The target is the antitoxin YwqK from Bacillales.

Target sequence: MLGSNYQKSILTIDEVFLTGIEFTDDVCFSGESGQEVYDKPIEEGGKPITGLVYERYRNGNLAYYSYYKNGIAEGDYVNFFENGKVESFREMCRGVLFGQSLSWFDNGILKSMASYKYGFKIIYREWNIGGELVNEMLEPNDFEKSMIEKYDKWNMQTEN

Starting binder sequence: MKKFKFNLRFPFNRLKFSFSEDGLDFNGDPDGDFFYFPPEFLKENKDDVVEMLEEKFKSLIDQLKEELSEEDKEKIYEFFEAISEEIKKLR

Predicted complex (target, then binder):
């Protein structure tokens, strides 16, 4: 059941501060692609970050936290509203959406629920603020199915 | 082949796009679209990928119209045009 485990996975601000690296000062996007998170520019001897990275709003509340592996998003990616309530929870694998994706209105009411594979939606549901279902996708369209299938085969040929 | 990169931030949201011999990487936050196309995948599906990118870029610009300057919108369109040309050249 989508969303049933998200509360166990979402870290508190204290937990984030204990283990995370704040995205300030030398922390930057770098690497050959310029898209990876590094502890300082690669030209200055920087290395890609493995671990939790976060930023804060001016009021001190968390803006987001995200897990990285060798500078690439891997694991939970969680965004917050400025009021401190969770805005979205996303599972990432090798920089793409893979797994659960949830979002909420700023009053805590569930807004959307999705499952992704390779960045493509598998299942999607969206509710308005009154809790009524207003959008639904029960399966990918033919193009997306084809892409997922090709990606599955490509992964099996290249898996470690 | 040419390497193409685009990175734009709005407080904490990001637009990150890159295209190179390592493939196409697309991060269209805040819409939440994060995908990657390996080079062999691009080669075999280039027309479909270009069509998808056109729709994604249009959707992204529409969703972020209040955050994006006209200069930023132009840069995004220029990036899309450039990578589409290079993707179409793949054999």
């Amino acid at each position: 059941m989508l969303g049933s485990n998200y509360q166990k996975s979402i870290l508190t601000i204290d937990e984030v501060f204990l283990t995370g690296i704040e995205f300030t000062d030398d922390v930057c996007f770098s690497g050959e692609s310029g898209q990876e998170v590094y502890d300082k520019p690669i030209e200055e001897g920087g290395k890609p970050i493995t671990g939790l990275v976060y930023e804060r709003y001016r009021n001190g509340n968390l803006a987001y936290y995200s897990y990285y592996k060798n500078g690439i998003a891997e694991g939970d990616y969680v965004n917050f509203f400025e009021n401190g309530k969770v805005e979205s929870f996303r599972e990432m694998c090798r920089g793409v959406l893979f797994g659960q994706s949830l979002s909420w209105f700023d009053n805590g009411i569930l807004k959307s629920m999705a499952s992704y594979k390779y960045g493509f939606k598998i299942i999607y549901r969206e509710w308005n603020i009154g809790g009524e279902l207003v959008n639904e996708m029960l399966e990918p369209n033919d193009f997306e199915k084809s892409m997922i299938e090709k990606y599955d085969k490509w992964n099996m040929q290249t898996e470690n | 082949m040419k390497k193409f990169k685009f990175n734009l931030r709005f407080p904490f949201n990001r637009l990150k796009f890159s295209f190179s011999e390592d493939g196409l990487d697309f991060n269209g936050d805040p819409d939440g679209d994060f995908f990657y196309f390996p080079p062999e995948f691009l080669k075999e599906n280039k027309d479909d990928v270009v069509e998808m990118l056109e729709e994604k870029f249009k959707s992204l610009i529409d969703q972020l119209k209040e955050e994006l300057s006209e200069e930023d919108k132009e840069k995004i369109y220029e990036f899309f045009e450039a990578i589409s040309e290079e993707i179409k050249k793949l054999r």

All structures and binding effects described here are predicted by computation, and none was measured.

## Mutant 1: K89E

Binder Lys89, in the second helix, has no lasting contact with the target. Reversing its charge is predicted to be neutral. Glu89 finds no partner either, which probably explains the indifference, and the starting binder remains the working design.

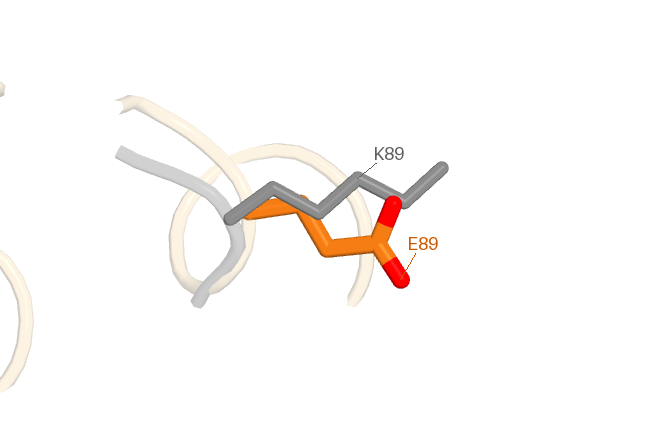
K89E, with the old side chain gray and the new one orange; target residues are blue in these views, but none is close enough to appear here. Throughout, dashed lines are the polar contacts of just the one model drawn; a bond that most other predictions lack is treated as absent in the text.

## Mutant 2: R9K + G32D

Binder Arg9, in the first strand, forms a salt bridge with target Glu55, while Gly32, in the fourth, grazes target Arg90, Leu97 and Tyr116. Predicted binding is weaker, and the mutant cannot be placed reliably on the target. Lysine keeps the charge but lacks arginine's reach and forked tip, which may matter, although either change could be responsible.

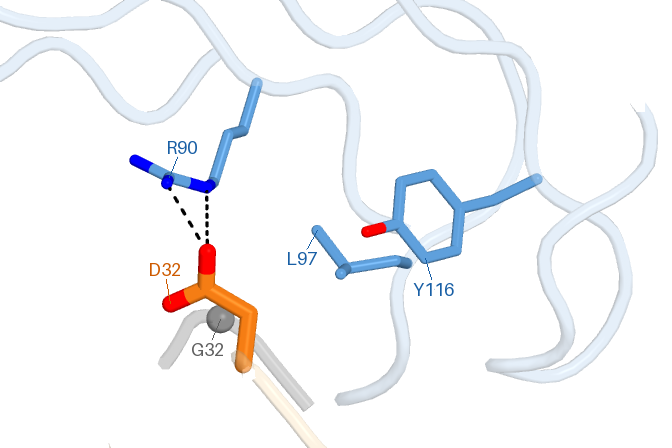
G32D beside target Arg90, Leu97 and Tyr116.

## Mutant 3: R9N + F37Y

Binder Arg9 pairs with target Glu55, and Phe37, in the fourth strand, rests against target Phe120 and Met147. The pair is predicted to be deleterious, with no dependable binding geometry. Asparagine cannot form a salt bridge, and tyrosine brings a hydroxyl to a nonpolar patch; either could be costly.

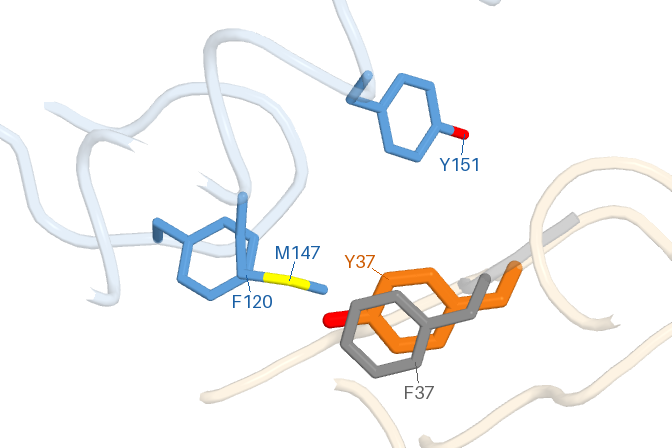
F37Y beside target Phe120, Met147 and Tyr151.

## Mutant 4: F12P + K16R

The binder's loop residue Phe12 lies against target Glu55, Tyr57, Ala63 and Tyr64, and Lys16, in the second strand, against target Gln35. The modelled interaction gets weaker. Pro12 no longer reaches Tyr64, while Arg16 shifts to target Phe29. Losing the broad aromatic ring is a plausible cause, but it is not tested alone.

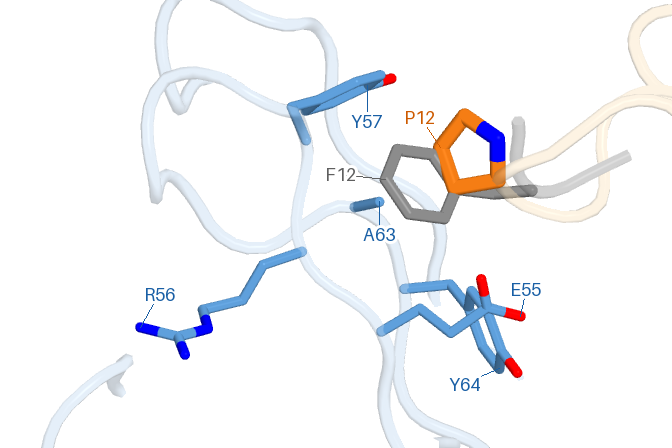
F12P with target Glu55, Arg56, Tyr57, Ala63 and Tyr64.

## Mutant 5: F12Y + D48E

Binder Phe12 occupies the patch around target Tyr57 and Tyr64, and Asp48, in the first helix, touches target Phe143. Predicted binding is much weaker, and the binder's position becomes uncertain. Both changes enlarge a side chain, by a hydroxyl or a methylene, so at least one site may have little room to spare.

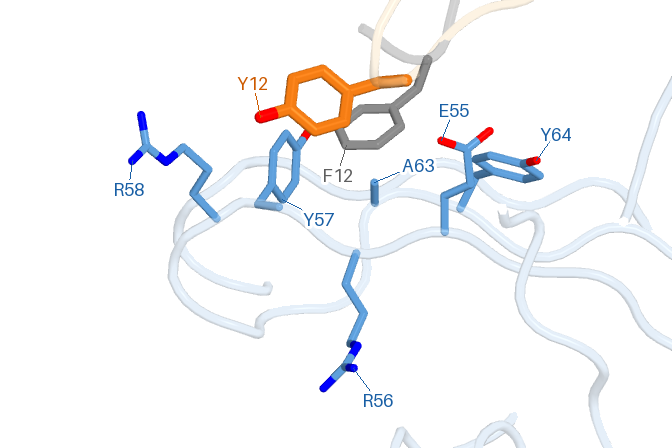
F12Y with target Glu55, Arg56, Tyr57, Arg58, Ala63 and Tyr64.

## Mutant 6: F12M + F34L

Besides Phe12 on its tyrosine-rich patch, this mutant alters binder Phe34, a fourth-strand residue nestled against target Tyr77, Met92, Val96 and Leu97. The combination is predicted to be strongly deleterious, and no trustworthy arrangement emerges. Both replacements are hydrophobic, suggesting that at least one site also needs the size or flatness of a ring.

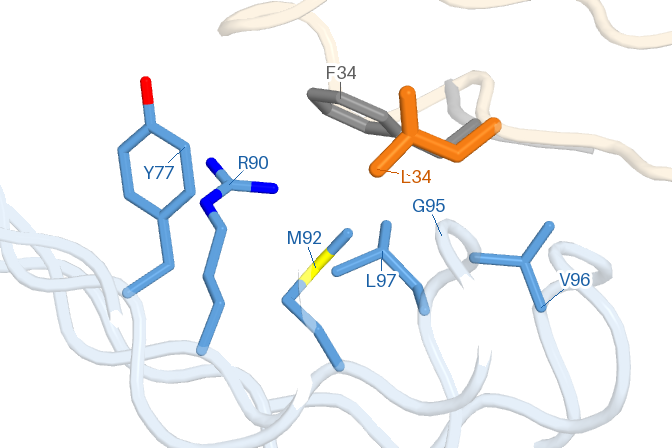
F34L among target Tyr77, Arg90, Met92, Gly95, Val96 and Leu97.

## Mutant 7: K16R + M52F

Binder Lys16 touches target Gln35, and Met52, in the first helix, meets target Phe120 and Phe143. The modelled interaction gets stronger, and this mutant becomes the working design.

Arg16 lies against target Phe29 and hydrogen-bonds to Gln35, while Phe52 keeps methionine's partners. Elsewhere, binder Asn27 gains a hydrogen bond to Gln35, and Pro30 engages target Asn79 and Arg90. Arginine's flat, hydrogen-bonding tip and a ring among aromatic neighbors both seem suitable, so neither takes sole credit.

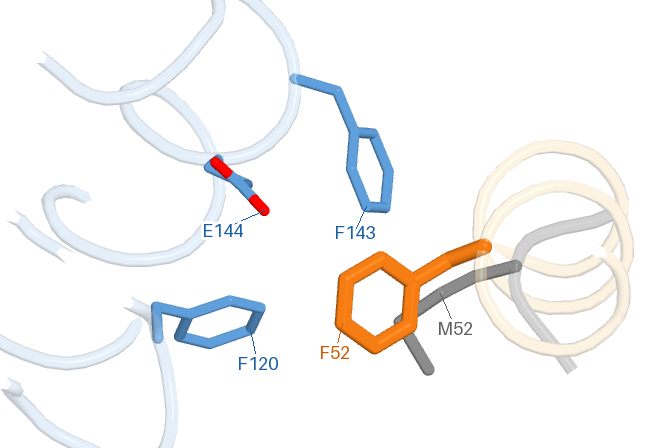
M52F beside target Phe120, Phe143 and Glu144.

## Mutant 8: F12P + R14H

Binder Phe12 now contacts target Glu55, Tyr57 and Ala63. Arg14, in the second strand, touches target Phe29, forms a salt bridge with Glu55 and hydrogen-bonds to Tyr64. Predicted binding is weaker.

Pro12 trades Glu55 for Tyr64. His14 touches target Phe23 and Phe29 but holds Glu55 through only a hydrogen bond. The lost charge pairing, the smaller residue at 12, or both may be responsible.

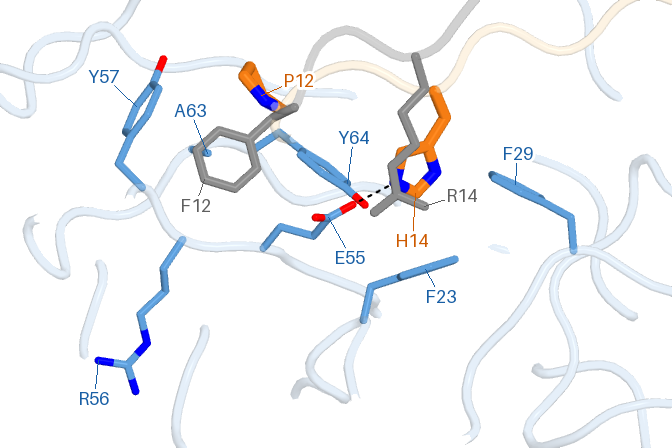
F12P + R14H with target Phe23, Phe29, Glu55, Tyr57, Tyr64 and their neighbors.

## Mutant 9: P38S

Binder Pro38, in the loop before the first helix, sits against target Tyr151 and Trp154. Serine here is predicted to be deleterious. It leaves Trp154 and only brushes Tyr151, and binder Pro30 also loses its contacts. Proline's rigid, nonpolar ring probably fits these aromatic faces better than a small polar side chain does.

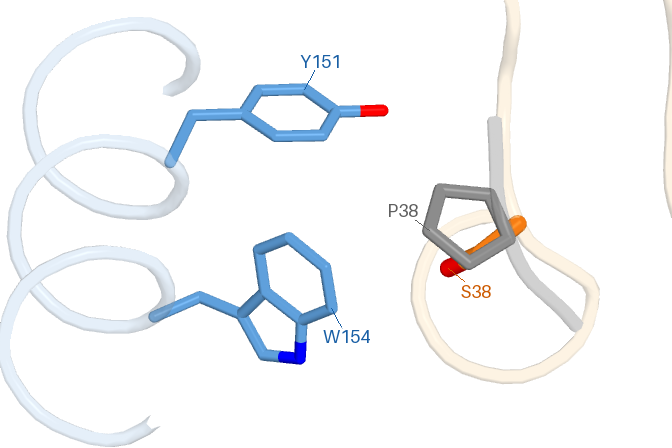
P38S beside target Tyr151 and Trp154.

## Mutant 10: K3T + F12P

Binder Lys3, near the amino terminus, skims target Glu32, while Phe12 covers target Glu55, Tyr57 and Ala63. The modelled interaction gets weaker. Thr3 has no persistent partner, and Pro12 loses Glu55. Since Lys3 made so little contact, proline is the likelier cause, although removing a positive charge near Glu32 could contribute.

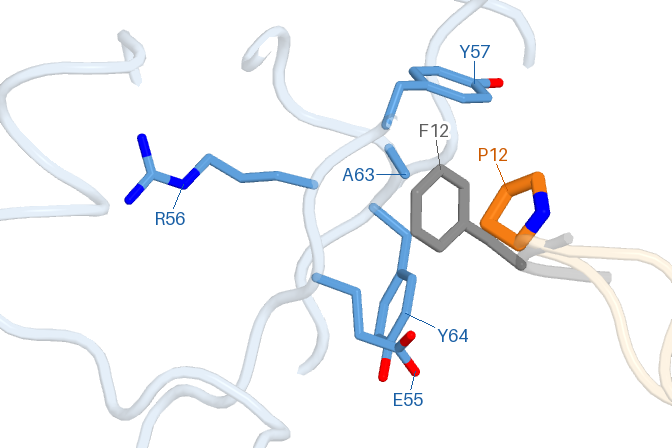
F12P against target Glu55, Arg56, Tyr57, Ala63 and Tyr64.

## Mutant 11: R9Y + R16L

Binder Arg9 makes the salt bridge to target Glu55, and Arg16 engages target Phe29 and Gln35. Predicted binding is far weaker, with no convincing placement of the binder. Tyrosine cannot supply the charge, nor leucine a side-chain hydrogen bond, so polar contacts are probably lost at both sites.

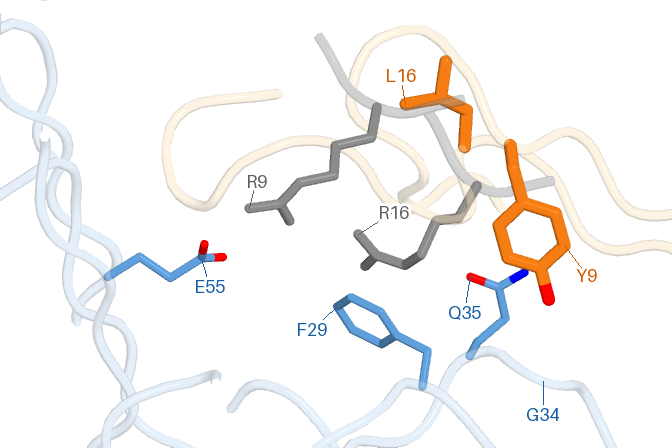
R9Y + R16L laid onto the working design's pose, with target Phe29, Gly34, Gln35 and Glu55.

## Mutant 12: F41L

Binder Phe41, in the first helix, lies along a target helix at Met147, Lys150 and Tyr151. With leucine, predicted binding is stronger, and the change joins the working design. Leu41 touches the same residues, so the contacts alone do not explain the gain. A smaller hydrophobic side chain may simply fit more comfortably between the helices.

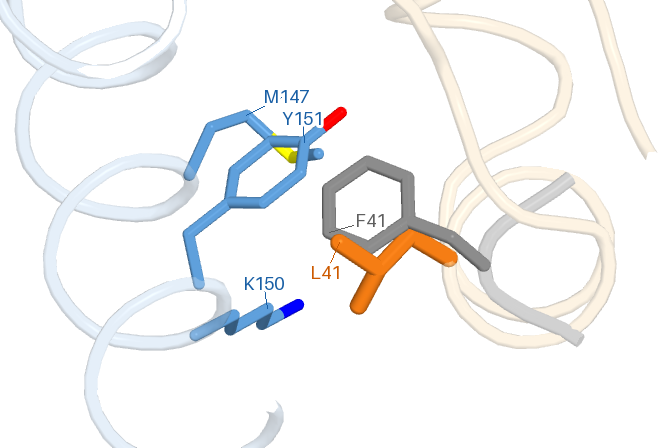
F41L beside target Met147, Lys150 and Tyr151.

## Mutant 13: F17L

Binder Phe17, in the second strand, makes only glancing contact with target Gln35. The change is predicted to be deleterious. Leu17 makes similarly faint contact, but binder Asp25 no longer touches Gln35. The effect may be indirect, with the larger ring helping to hold the binder's strands in position.

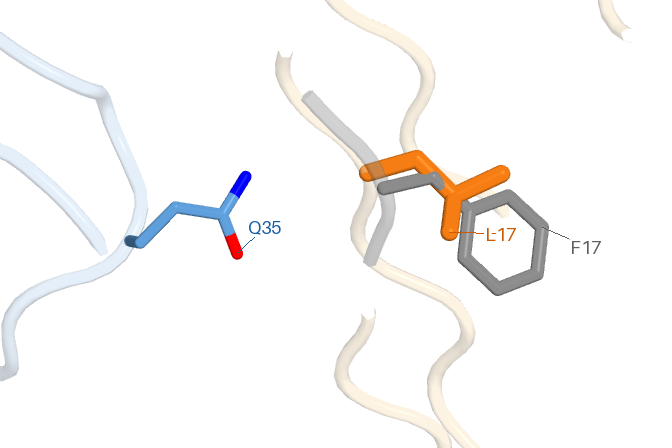
F17L near target Gln35.

## Mutant 14: R14H + F17L

In the working design, binder Arg14 rests on target Phe23 and Phe29, and Phe17 grazes target Gln35. Predicted binding is weaker. His14 keeps both aromatic partners and hydrogen-bonds to target Glu55, while Leu17 remains marginal and binder Gly32 loses a backbone hydrogen bond to target Arg90. F17L alone could account for the decline, and histidine does not offset it.

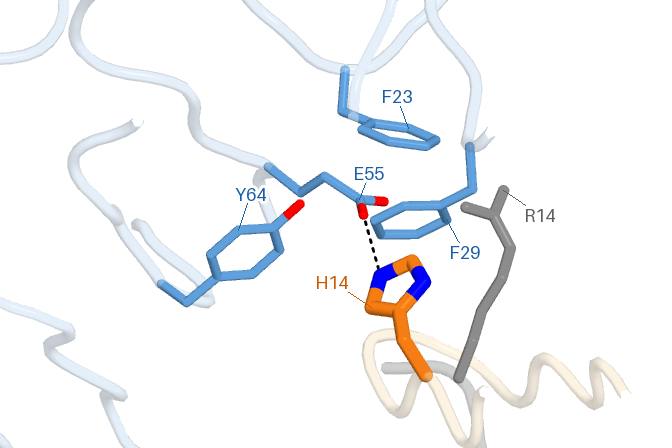
R14H with target Phe23, Phe29, Glu55 and Tyr64.

## Mutant 15: D22E + D31L

Both binder aspartates lie in loops, Asp22 near the like charge of target Glu32 and Asp31 just within reach of target Arg90. The pair is predicted to be beneficial and enters the working design.

Neither new residue has a lasting target contact. Binder Asp29 settles against target Tyr77, although hydrogen bonds from binder Asn27 and Gly32 disappear. Relief of repulsion from Glu32 may help, but the two changes cannot be separated.

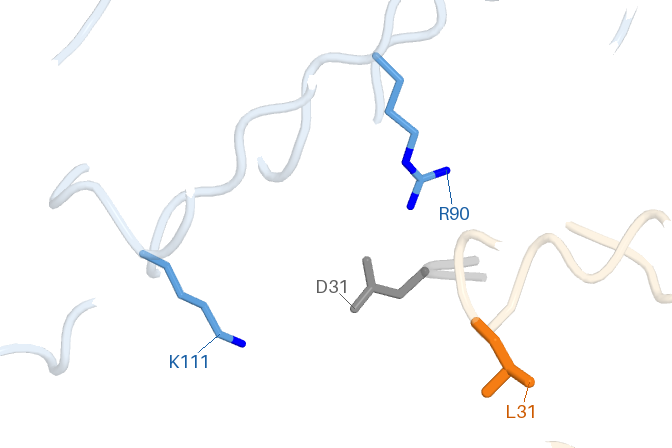
D31L near target Arg90 and Lys111.

## Mutant 16: G32D + E51K

Binder Gly32 lightly contacts target Arg90, Leu97 and Tyr116, while Glu51, in the first helix, has no regular partner. The modelled interaction gets stronger, and both changes are carried forward.

Asp32 forms a salt bridge with Arg90 and leans on Leu97, and binder Asn27 recovers its hydrogen bond to target Gln35. Lys51 makes no stable contact, so the new charge pair is the likelier explanation. G32D also appeared in mutant 2, where R9K or the different surroundings, including binder Asp31, may have masked its value.

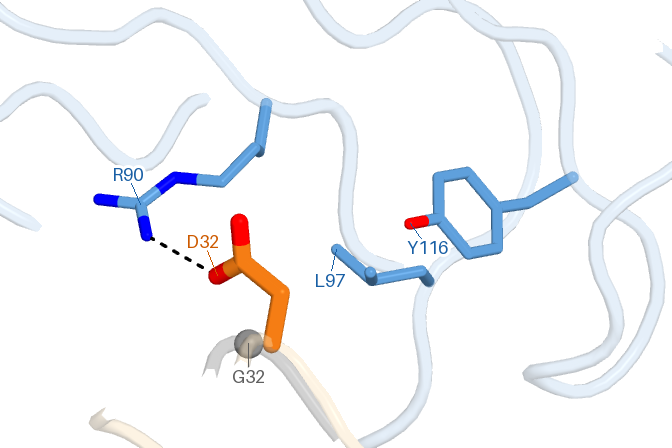
G32D with target Arg90, Leu97 and Tyr116.

## Mutant 17: D25S + L41F

Binder Asp25, in the third strand, touches target Gln35, and Leu41 meets target Lys150, Tyr151 and Trp154. Predicted binding is much weaker.

Ser25 still touches Gln35, and Phe41 adds target Met147. However, binder Asn27 loses its hydrogen bond, Asp32 leaves target Leu97, and Glu22 approaches target Glu32. The result agrees with the earlier preference for leucine at 41, though D25S may contribute. Touching more residues need not mean fitting better.

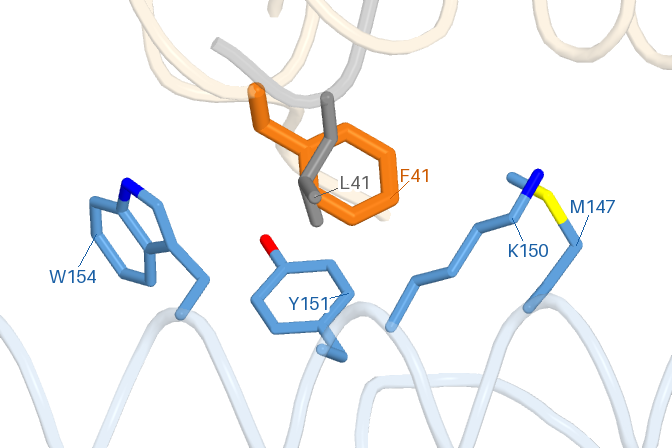
L41F beside target Met147, Lys150, Tyr151 and Trp154.

## Mutant 18: F12P + S18G

Binder Phe12 spans target Glu55, Arg56, Tyr57, Ala63 and Tyr64, and Ser18, in the second strand, lies against target Gln35. These changes are predicted to be strongly deleterious. Pro12 retains only Tyr57, Gly18 scarcely reaches Gln35, and binder Phe35 loses target Phe120. Both changes remove contact surface, and glycine may also loosen the strand.

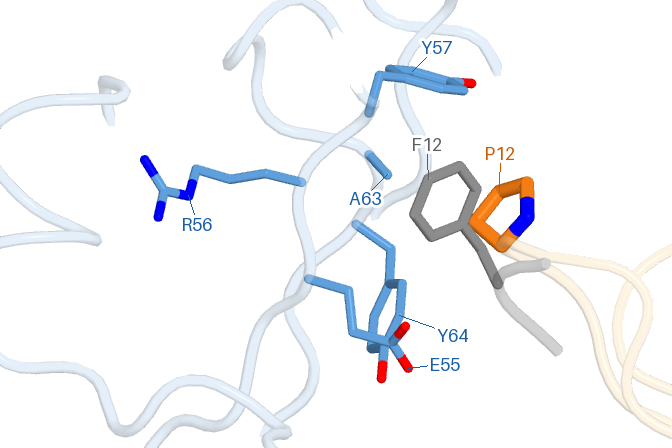
F12P beside target Glu55, Arg56, Tyr57, Ala63 and Tyr64.

## What the target asks of a binder

The best design is mutant 16, carrying K16R + D22E + D31L + G32D + F41L + E51K + M52F. Its predicted binding is much stronger than that of the starting binder, and its interface is modelled with confidence.

Final binder sequence: MKKFKFNLRFPFNRLRFSFSEEGLDFNGDPLDDFFYFPPELLKENKDDVVKFLEEKFKSLIDQLKEELSEEDKEKIYEFFEAISEEIKKLR

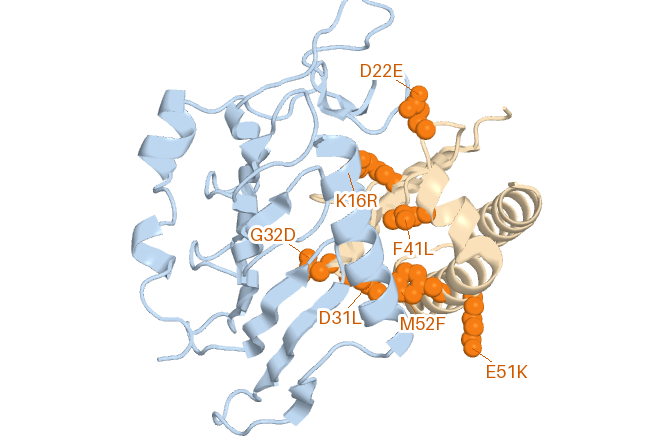
The final complex, with the target pale blue, the binder pale orange and the changed side chains as orange spheres.

The predictions favor close-fitting nonpolar side chains. On the binder, Phe12 covers the patch around target Tyr57 and Tyr64, Phe34 meets target Met92, Val96 and Leu97, and Phe37 and Phe52 cover target Met147, Phe120 and Phe143. Against target Tyr151 and Trp154, proline is preferred to serine at binder position 38, and leucine to phenylalanine at 41.

They also favor polar groups with specific partners: binder Arg9 for target Glu55, Asp32 for target Arg90, and Arg16 for target Phe29 and Gln35, supported by binder Ser18, Asp25 and Asn27. These preferences are less certain because they were never tested singly.

Avoid replacing binder Arg9 or Phe12, since every mutant that does so has weaker predicted binding, albeit always alongside another change. Acidic side chains close to target Glu32 also look unfavorable. Finally, keep binder Phe17, which hardly meets the target yet cannot become leucine without a predicted cost.